Engineer: The target is Mini-ribonuclease 3 from Eubacteriales, possibly just one domain of it: MEANKINTTALAYIGDAVYEVYVRRYVLEKDSVNVNKQNKLAVKFVRAEGQALAIKKMMESLDVNEQLLVKRARNKKITSKPQNADPVTYKLATAFEALVGYLYLDGNVQRLEEVINQAIASLTRRNLMMSEKKTRNRNSVGKENFYI

The starting minibinder is: QNFSPEELALYREAFKKGKAEALEMKKQGKLKTEDDFMDAIEIRMHKFFKARGLEADPKLIMYFGFQDMLANQ

Here is the predicted structure of the unmutated complex.
């Protein structure tokens, strides 16, 4: 599948759902988390700030074709974003979702899981806790509004 | 979420009109990538809804973009 023949908005659409499935599976596999903690943890991974941090951290480890896709998605002139969302953060998050969507549609399950696991790992440590403290209940970016 | 048939019909109309205008721009050489093409559609969909006093749901715009991608393979 050639990534440059697919618009990244379409890729991000399915990538959002795919990432949610993996995040919820991860949260459920942690035995010490109650339902309320599971939901709060899932939100931290899937919200735009978490996705943006993950893609920033993994960018140089991506192969050339993956980097080109992410850059194209990140550099779109027009994106639909929720009111009050930071444009840079939202564009990066959408680019992360486009990468996930591409790997899913390409059928590259091994690479898909590697990328998702890197994203989860980048957020389960000090960075997730620090990012949450620094944003301190600012309005969540609109990624949380897409769960319905 | 509950989208009425009337709401979905409005999104279909907006996408169809936006795509027709984007195709004309592409014919004129103004759009170079698939993302340029989709951006042109999204701009027009937002204008379509704003002209009617409505706000387009970004998730539905993305959904129709995804459906169009599937239909063109």
């Amino acid at each position: 599948m050639e990534a440059n023949k697919i618009n990244t908005t379409a890729l991000a659409y399915i990538g959002d759902a795919v990432y949610e499935v993996y995040v919820r599976r991860y949260v459920l596999e942690k035995d010490s988390v109650n339902v309320n903690k599971q939901n709060k943890l899932a939100v931290k991974f899937v919200r735009a700030e978490g996705q943006a941090l993950a893609i920033k951290k993994m960018m140089e480890s991506l192969d050339v074709n993956e980097q080109l896709l992410v850059k194209r998605a990140r550099n779109k002139k027009i994106t639909s974003k929720p009111q009050n969302a930071d444009p840079v953060t939202y564009k990066l998050a959408t680019a992360f979702e486009a990468l996930v969507g591409y790997l899913y549609l390409d059928g590259n399950v091994q690479r898909l899981e590697e990328v998702i696991n890197q994203a989860i790992a980048s957020l389960t440590r000090r960075n997730l806790m620090m990012s949450e403290k620094k944003t301190r209940n600012r309005n969540s970016v609109g990624k949380e509004n897409f769960y319905i | 979420q509950n989208f009425s048939p009337e709401e979905l019909a409005l999104y279909r109309e907006a996408f169809k009109k936006g795509k027709a205008e984007a195709l004309e721009m592409k014919k004129q050489g103004k759009l170079k990538t698939e993302d340029d093409f989709m951006d042109a559609i999204e701009i027009r969909m937002h204008k379509f809804f704003k002209a009617r006093g409505l706000e387009a749901d970004p998730k539905l715009i993305m959904y129709f973009g995804f459906q169009d991608m599937l239909a063109n393979q």

Analyst: Every structure and binding effect here is a computer prediction, not a measurement.

Engineer: Does Y11H/M69V leave binding intact?

Analyst: Yes, and predicted binding improves greatly. The starting design has no reliable docking position, whereas this one settles with V69, in binder helix 3, against the target's I6, a natural hydrophobic pairing. H11, in helix 1, makes no lasting target contact. The mutations arrive together, so neither can take the credit alone. Both carry forward in the best design so far.

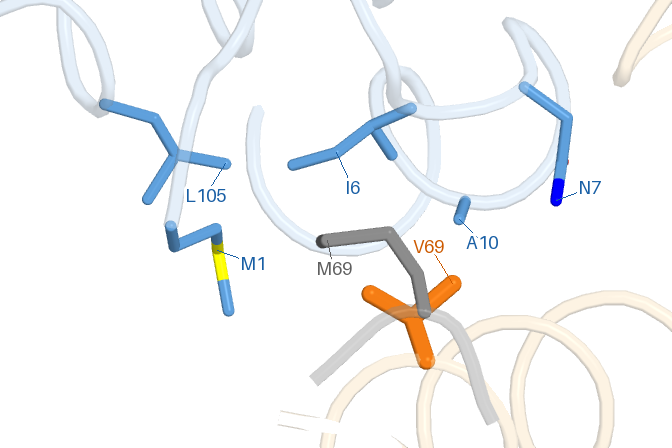
M69V near target M1, I6, N7, A10 and L105, with the old side chain gray, the new one orange and target residues blue. The close-ups each come from a single predicted structure, whose polar contacts are dashed; some don't hold up in repeat predictions, and the text doesn't count them.

Engineer: Would F66H be preferred over that design for engaging the target?

Analyst: No, it is predicted to bind far worse. The binder's F66, in helix 3, rests on target A10, Y13 and I14, a largely nonpolar helical surface. With histidine, the model cannot place the binder confidently. A smaller, more polar ring probably fits that patch poorly, so F66 stays.

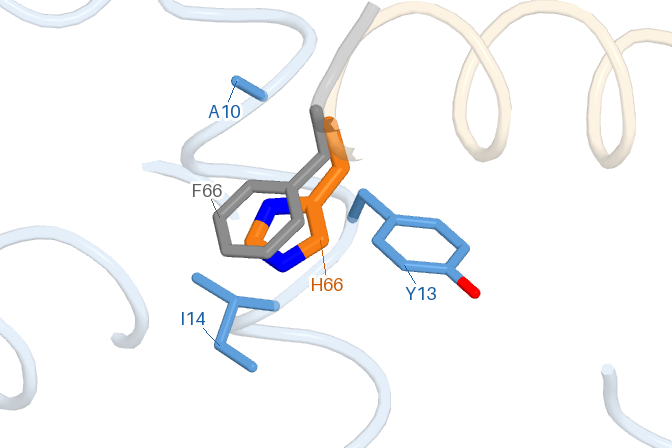
F66H with target A10, Y13 and I14.

Engineer: Is D39S a neutral change for binding?

Analyst: No, it is predicted to be detrimental. D39, in binder helix 2, grips a target loop: it forms a salt bridge with K76, hydrogen-bonds to the K77 backbone and touches I78. Serine manages only a hydrogen bond to K76, and the binder's E42 also loses touch with I78. This lysine-rich loop seems to need the acid's charge and reach.

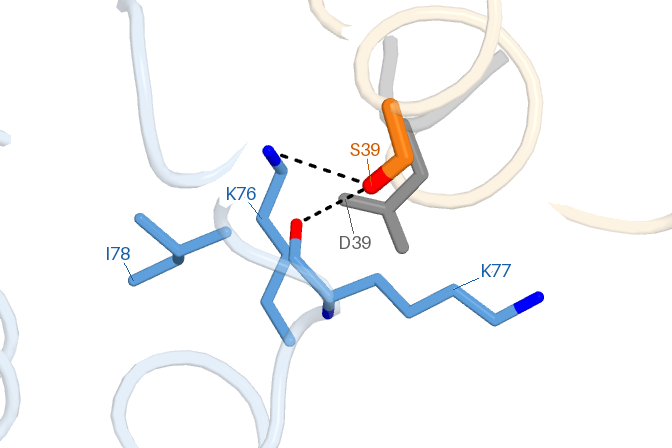
D39S with target K76, K77 and I78.

Engineer: What does L70F/Q73R do to binding?

Analyst: Decline, by prediction. L70, in binder helix 3, only grazes target M1, while phenylalanine lies against both M1 and L105. In the binder loop that follows, Q73 rests on M1, but arginine finds no stable partner. The added hydrophobic contact does not make the pair a gain, and I cannot say which mutation is responsible. Both are dropped.

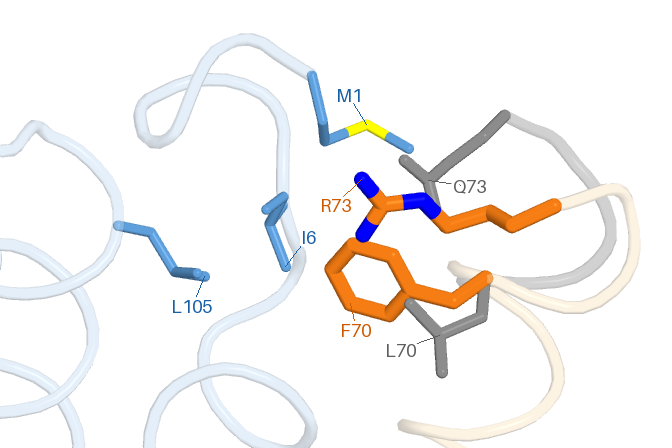
L70F/Q73R with target M1, I6 and L105.

Engineer: After F66M, does binding go down?

Analyst: Yes, sharply, in the prediction. The ring's contacts with target A10, Y13 and I14 give way to an uncertain docking position. Methionine is nonpolar but flexible and lacks a flat face, which suggests that hydrophobicity alone is not enough here.

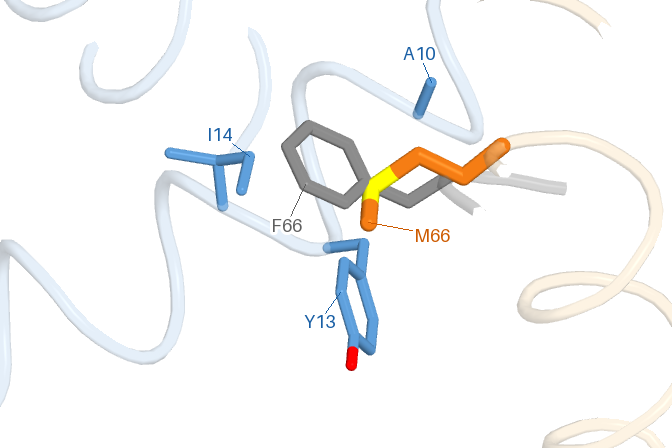
F66M with target A10, Y13 and I14.

Engineer: Does binding survive M62I?

Analyst: No, predicted binding is badly impaired. M62, in binder helix 3, lies against target T9, A12 and Y13, and with isoleucine no dependable complex emerges. Isoleucine branches right beside the backbone, so it may crowd a spot that an unbranched stem can slip into.

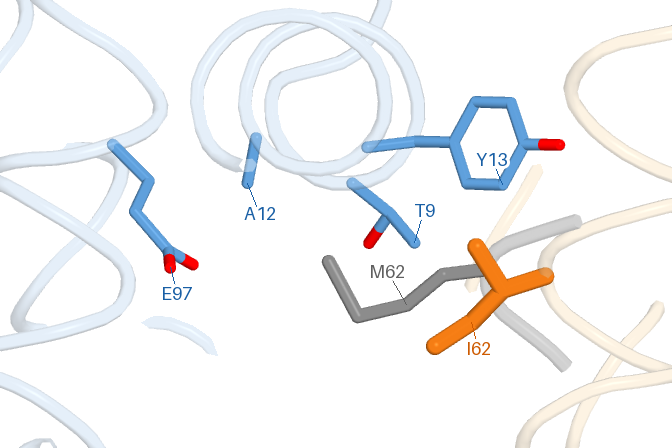
M62I with target T9, A12, Y13 and E97.

Engineer: Would you choose K59M over the best design so far?

Analyst: No, it is expected to bind much more weakly. K59, in binder helix 3, leans on target Y13 and forms a salt bridge with D16. Methionine keeps the Y13 contact but has no charge to offer D16, so the lost salt bridge is the likely cause.

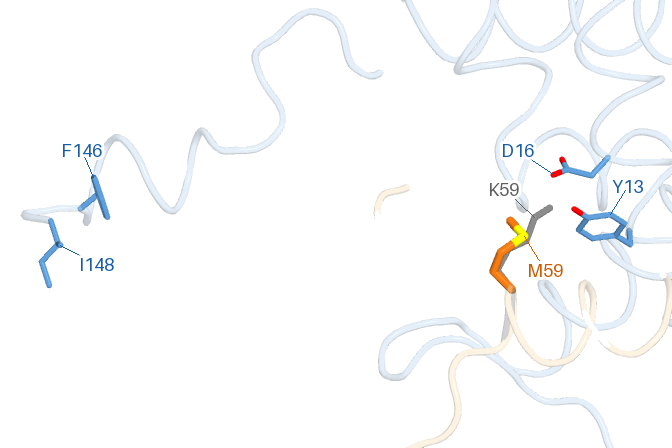
K59M with target Y13, D16, F146 and I148.

Engineer: Is E42G neutral?

Analyst: No, it is computed to be highly detrimental. From binder helix 2, E42 hydrogen-bonds to target T9 and S80, pairs with the charge of K76 and touches I78, linking a target helix to the loop. The glycine variant has no trustworthy placement. Losing that side chain probably explains it, though glycine may also loosen the binder's helix.

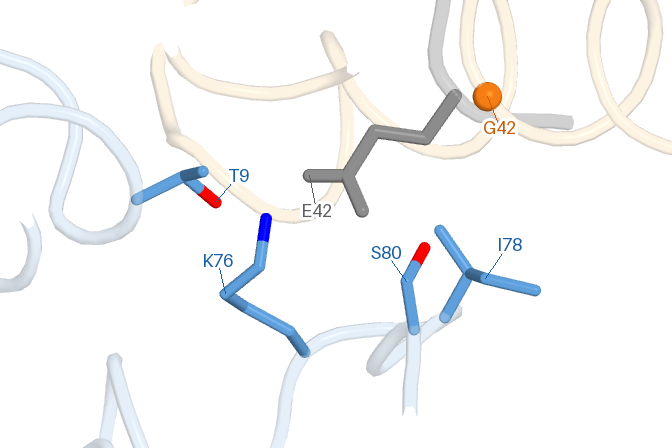
E42G laid onto the earlier design's pose, with target T9, K76, I78 and S80.

Engineer: What is your verdict on binding with L60D?

Analyst: Decline, and a steep one in the model, which no longer docks the binder with confidence. L60, in binder helix 3, has no persistent target contact, so the contacts don't explain this. Perhaps leucine supports the binder's own fold in a way that a charged aspartate cannot.

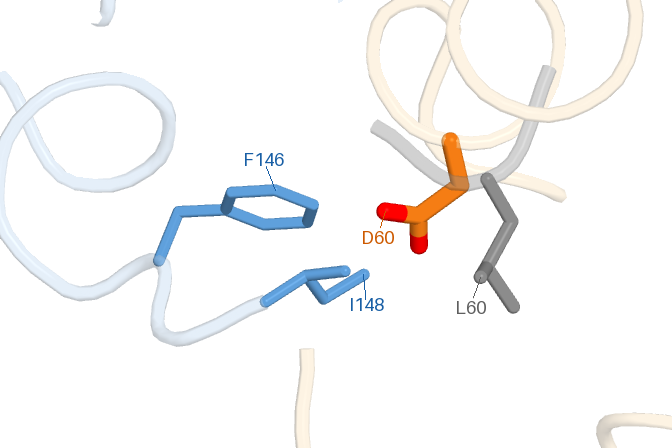
L60D laid onto the earlier design's pose, with target F146 and I148.

Engineer: Does binding drop with F66W?

Analyst: Yes, the predicted drop is large. Tryptophan is aromatic too, yet the seat that phenylalanine has on target A10, Y13 and I14 is replaced by an unsettled arrangement. The double ring may be too bulky. Taken with histidine and methionine, this points to a demand for a particular shape.

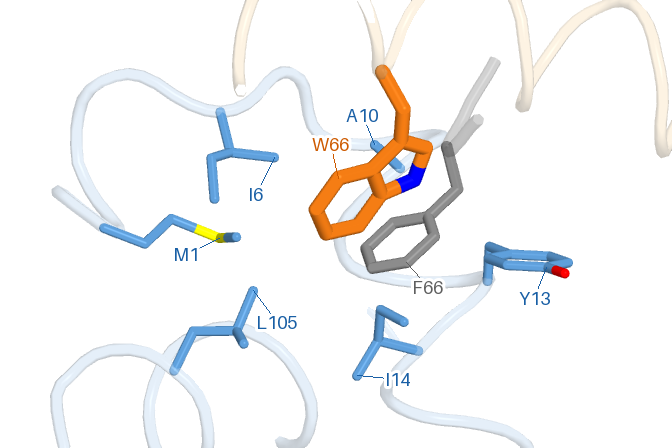
F66W with target M1, I6, A10, Y13, I14 and L105.

Engineer: Does Y63E preserve binding?

Analyst: No, it severely impairs modelled binding. Y63, in binder helix 3, sits against target Y13, and the glutamate variant finds no convincing position. It trades an aromatic surface for a negative charge, which is presumably a poor partner for the target's ring.

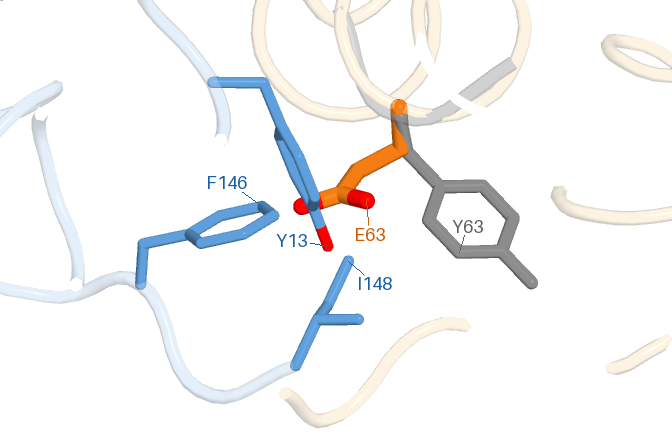
Y63E laid onto the earlier design's pose, with target Y13, F146 and I148.

Engineer: Would E34D be preferred for engaging the target?

Analyst: No, the best design so far is predicted to bind better. At this position in binder helix 2, both glutamate and aspartate touch target N7, so the contacts leave the loss unexplained. Aspartate's shorter reach or lower helix propensity could contribute.

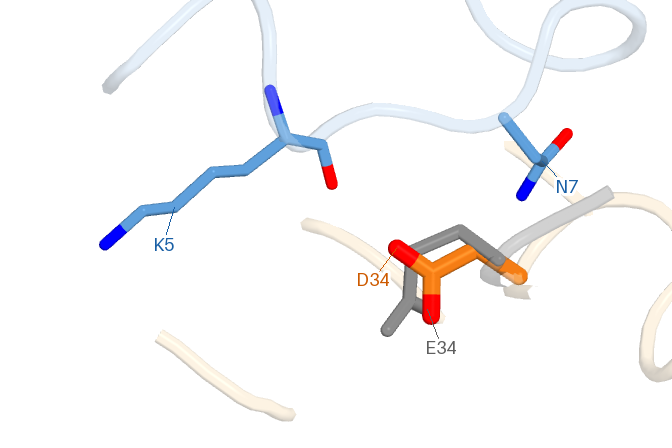
E34D with target K5 and N7.

Engineer: Is F66R neutral as far as binding goes?

Analyst: No, it is expected to be very harmful. Phenylalanine's packing with target A10, Y13 and I14 is again replaced by uncertain docking. Arginine would bring a long, charged side chain to a patch with no acid to balance it, which is probably costly.

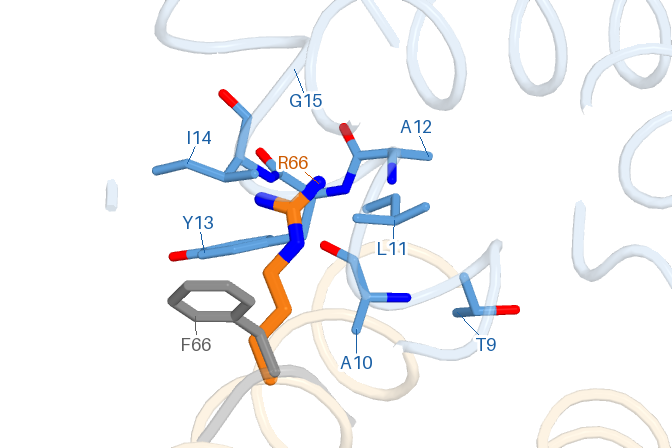
F66R laid onto the earlier design's pose, with target residues T9 through G15.

Engineer: Sum up the effect of F66I on binding.

Analyst: Decline, predicted to be large. Isoleucine is nonpolar like the original, but leaves the binder without a reliable position. A short, branched side chain probably cannot span target A10, Y13 and I14 as the phenyl ring does. F66 remains.

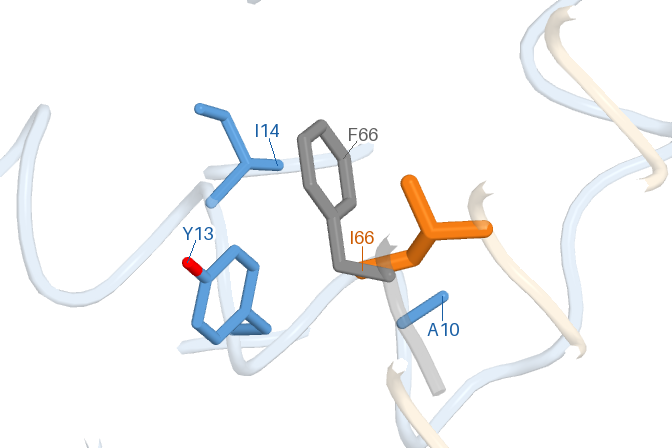
F66I with target A10, Y13 and I14.

Engineer: Does binding go down after M62Q?

Analyst: No, predicted binding rises substantially. Glutamine keeps methionine's contacts with target T9 and Y13 and gives up A12. Elsewhere, binder E34 now touches target K5, and binder D39 adds close packing against K76. Like methionine and unlike isoleucine, glutamine has an unbranched stem, and its polar tip may suit these surroundings better, although no hydrogen bond shows up to confirm that. M62Q joins the best design so far.

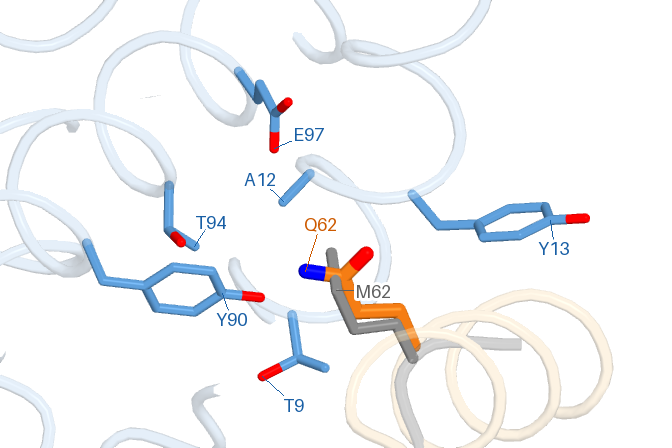
M62Q with target T9, A12, Y13, Y90, T94 and E97.

Engineer: Does G65A leave binding intact?

Analyst: Yes, and the model indicates an improvement. G65, in binder helix 3, just brushes target N7 and A10, whereas alanine nestles against T9 and A10. Its methyl group probably fills a small gap and may steady the helix too. Elsewhere, binder Q73 picks up a contact with target M1, while binder E34 lets go of K5. G65A is kept.

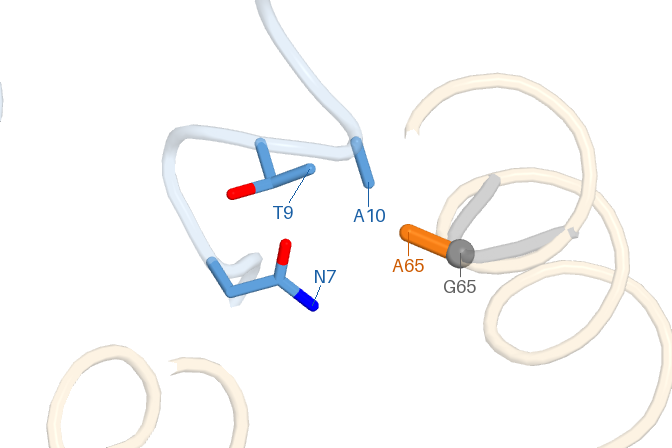
G65A with target N7, T9 and A10.

Engineer: Which design comes out best overall?

Analyst: The one carrying Y11H/M62Q/G65A/M69V. It has a confidently modelled interface and is predicted to bind far better than the start. Its sequence is: QNFSPEELALHREAFKKGKAEALEMKKQGKLKTEDDFMDAIEIRMHKFFKARGLEADPKLIQYFAFQDVLANQ

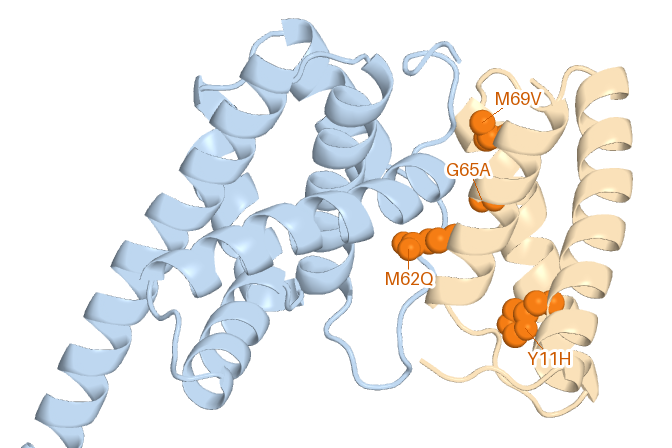
The whole final complex, with the target pale blue, the binder pale orange and side chains that differ from the start as orange spheres.

Engineer: What does this target want from a binder?

Analyst: The predictions favor two helices with different jobs. Binder helix 3 covers the target helix around T9, A10, Y13 and I14. It does best with phenylalanine at 66, aromatic Y63 against target Y13, and positively charged K59 for target D16. Glutamine is favored at 62 and a small alanine at 65. V69 supplies a hydrophobic contact with target I6, though its effect is never separated from that of Y11H.

Binder helix 2 brings acids to the target's basic residues. D39 and E42 engage the loop around K76, with E42 also bonding to target T9 and S80. D35 forms salt bridges with target R72 and K76, and H46 hydrogen-bonds to target S80, but no round tests those two binder positions.

The predictions argue against replacing F66, even with another aromatic or hydrophobic residue, and against removing the charges at binder positions 39, 42 and 59. They also disfavor branching near the backbone at 62, shortening E34, the L70F/Q73R pair, and an acid at 63 or 60, even though L60 makes no lasting contact with the target.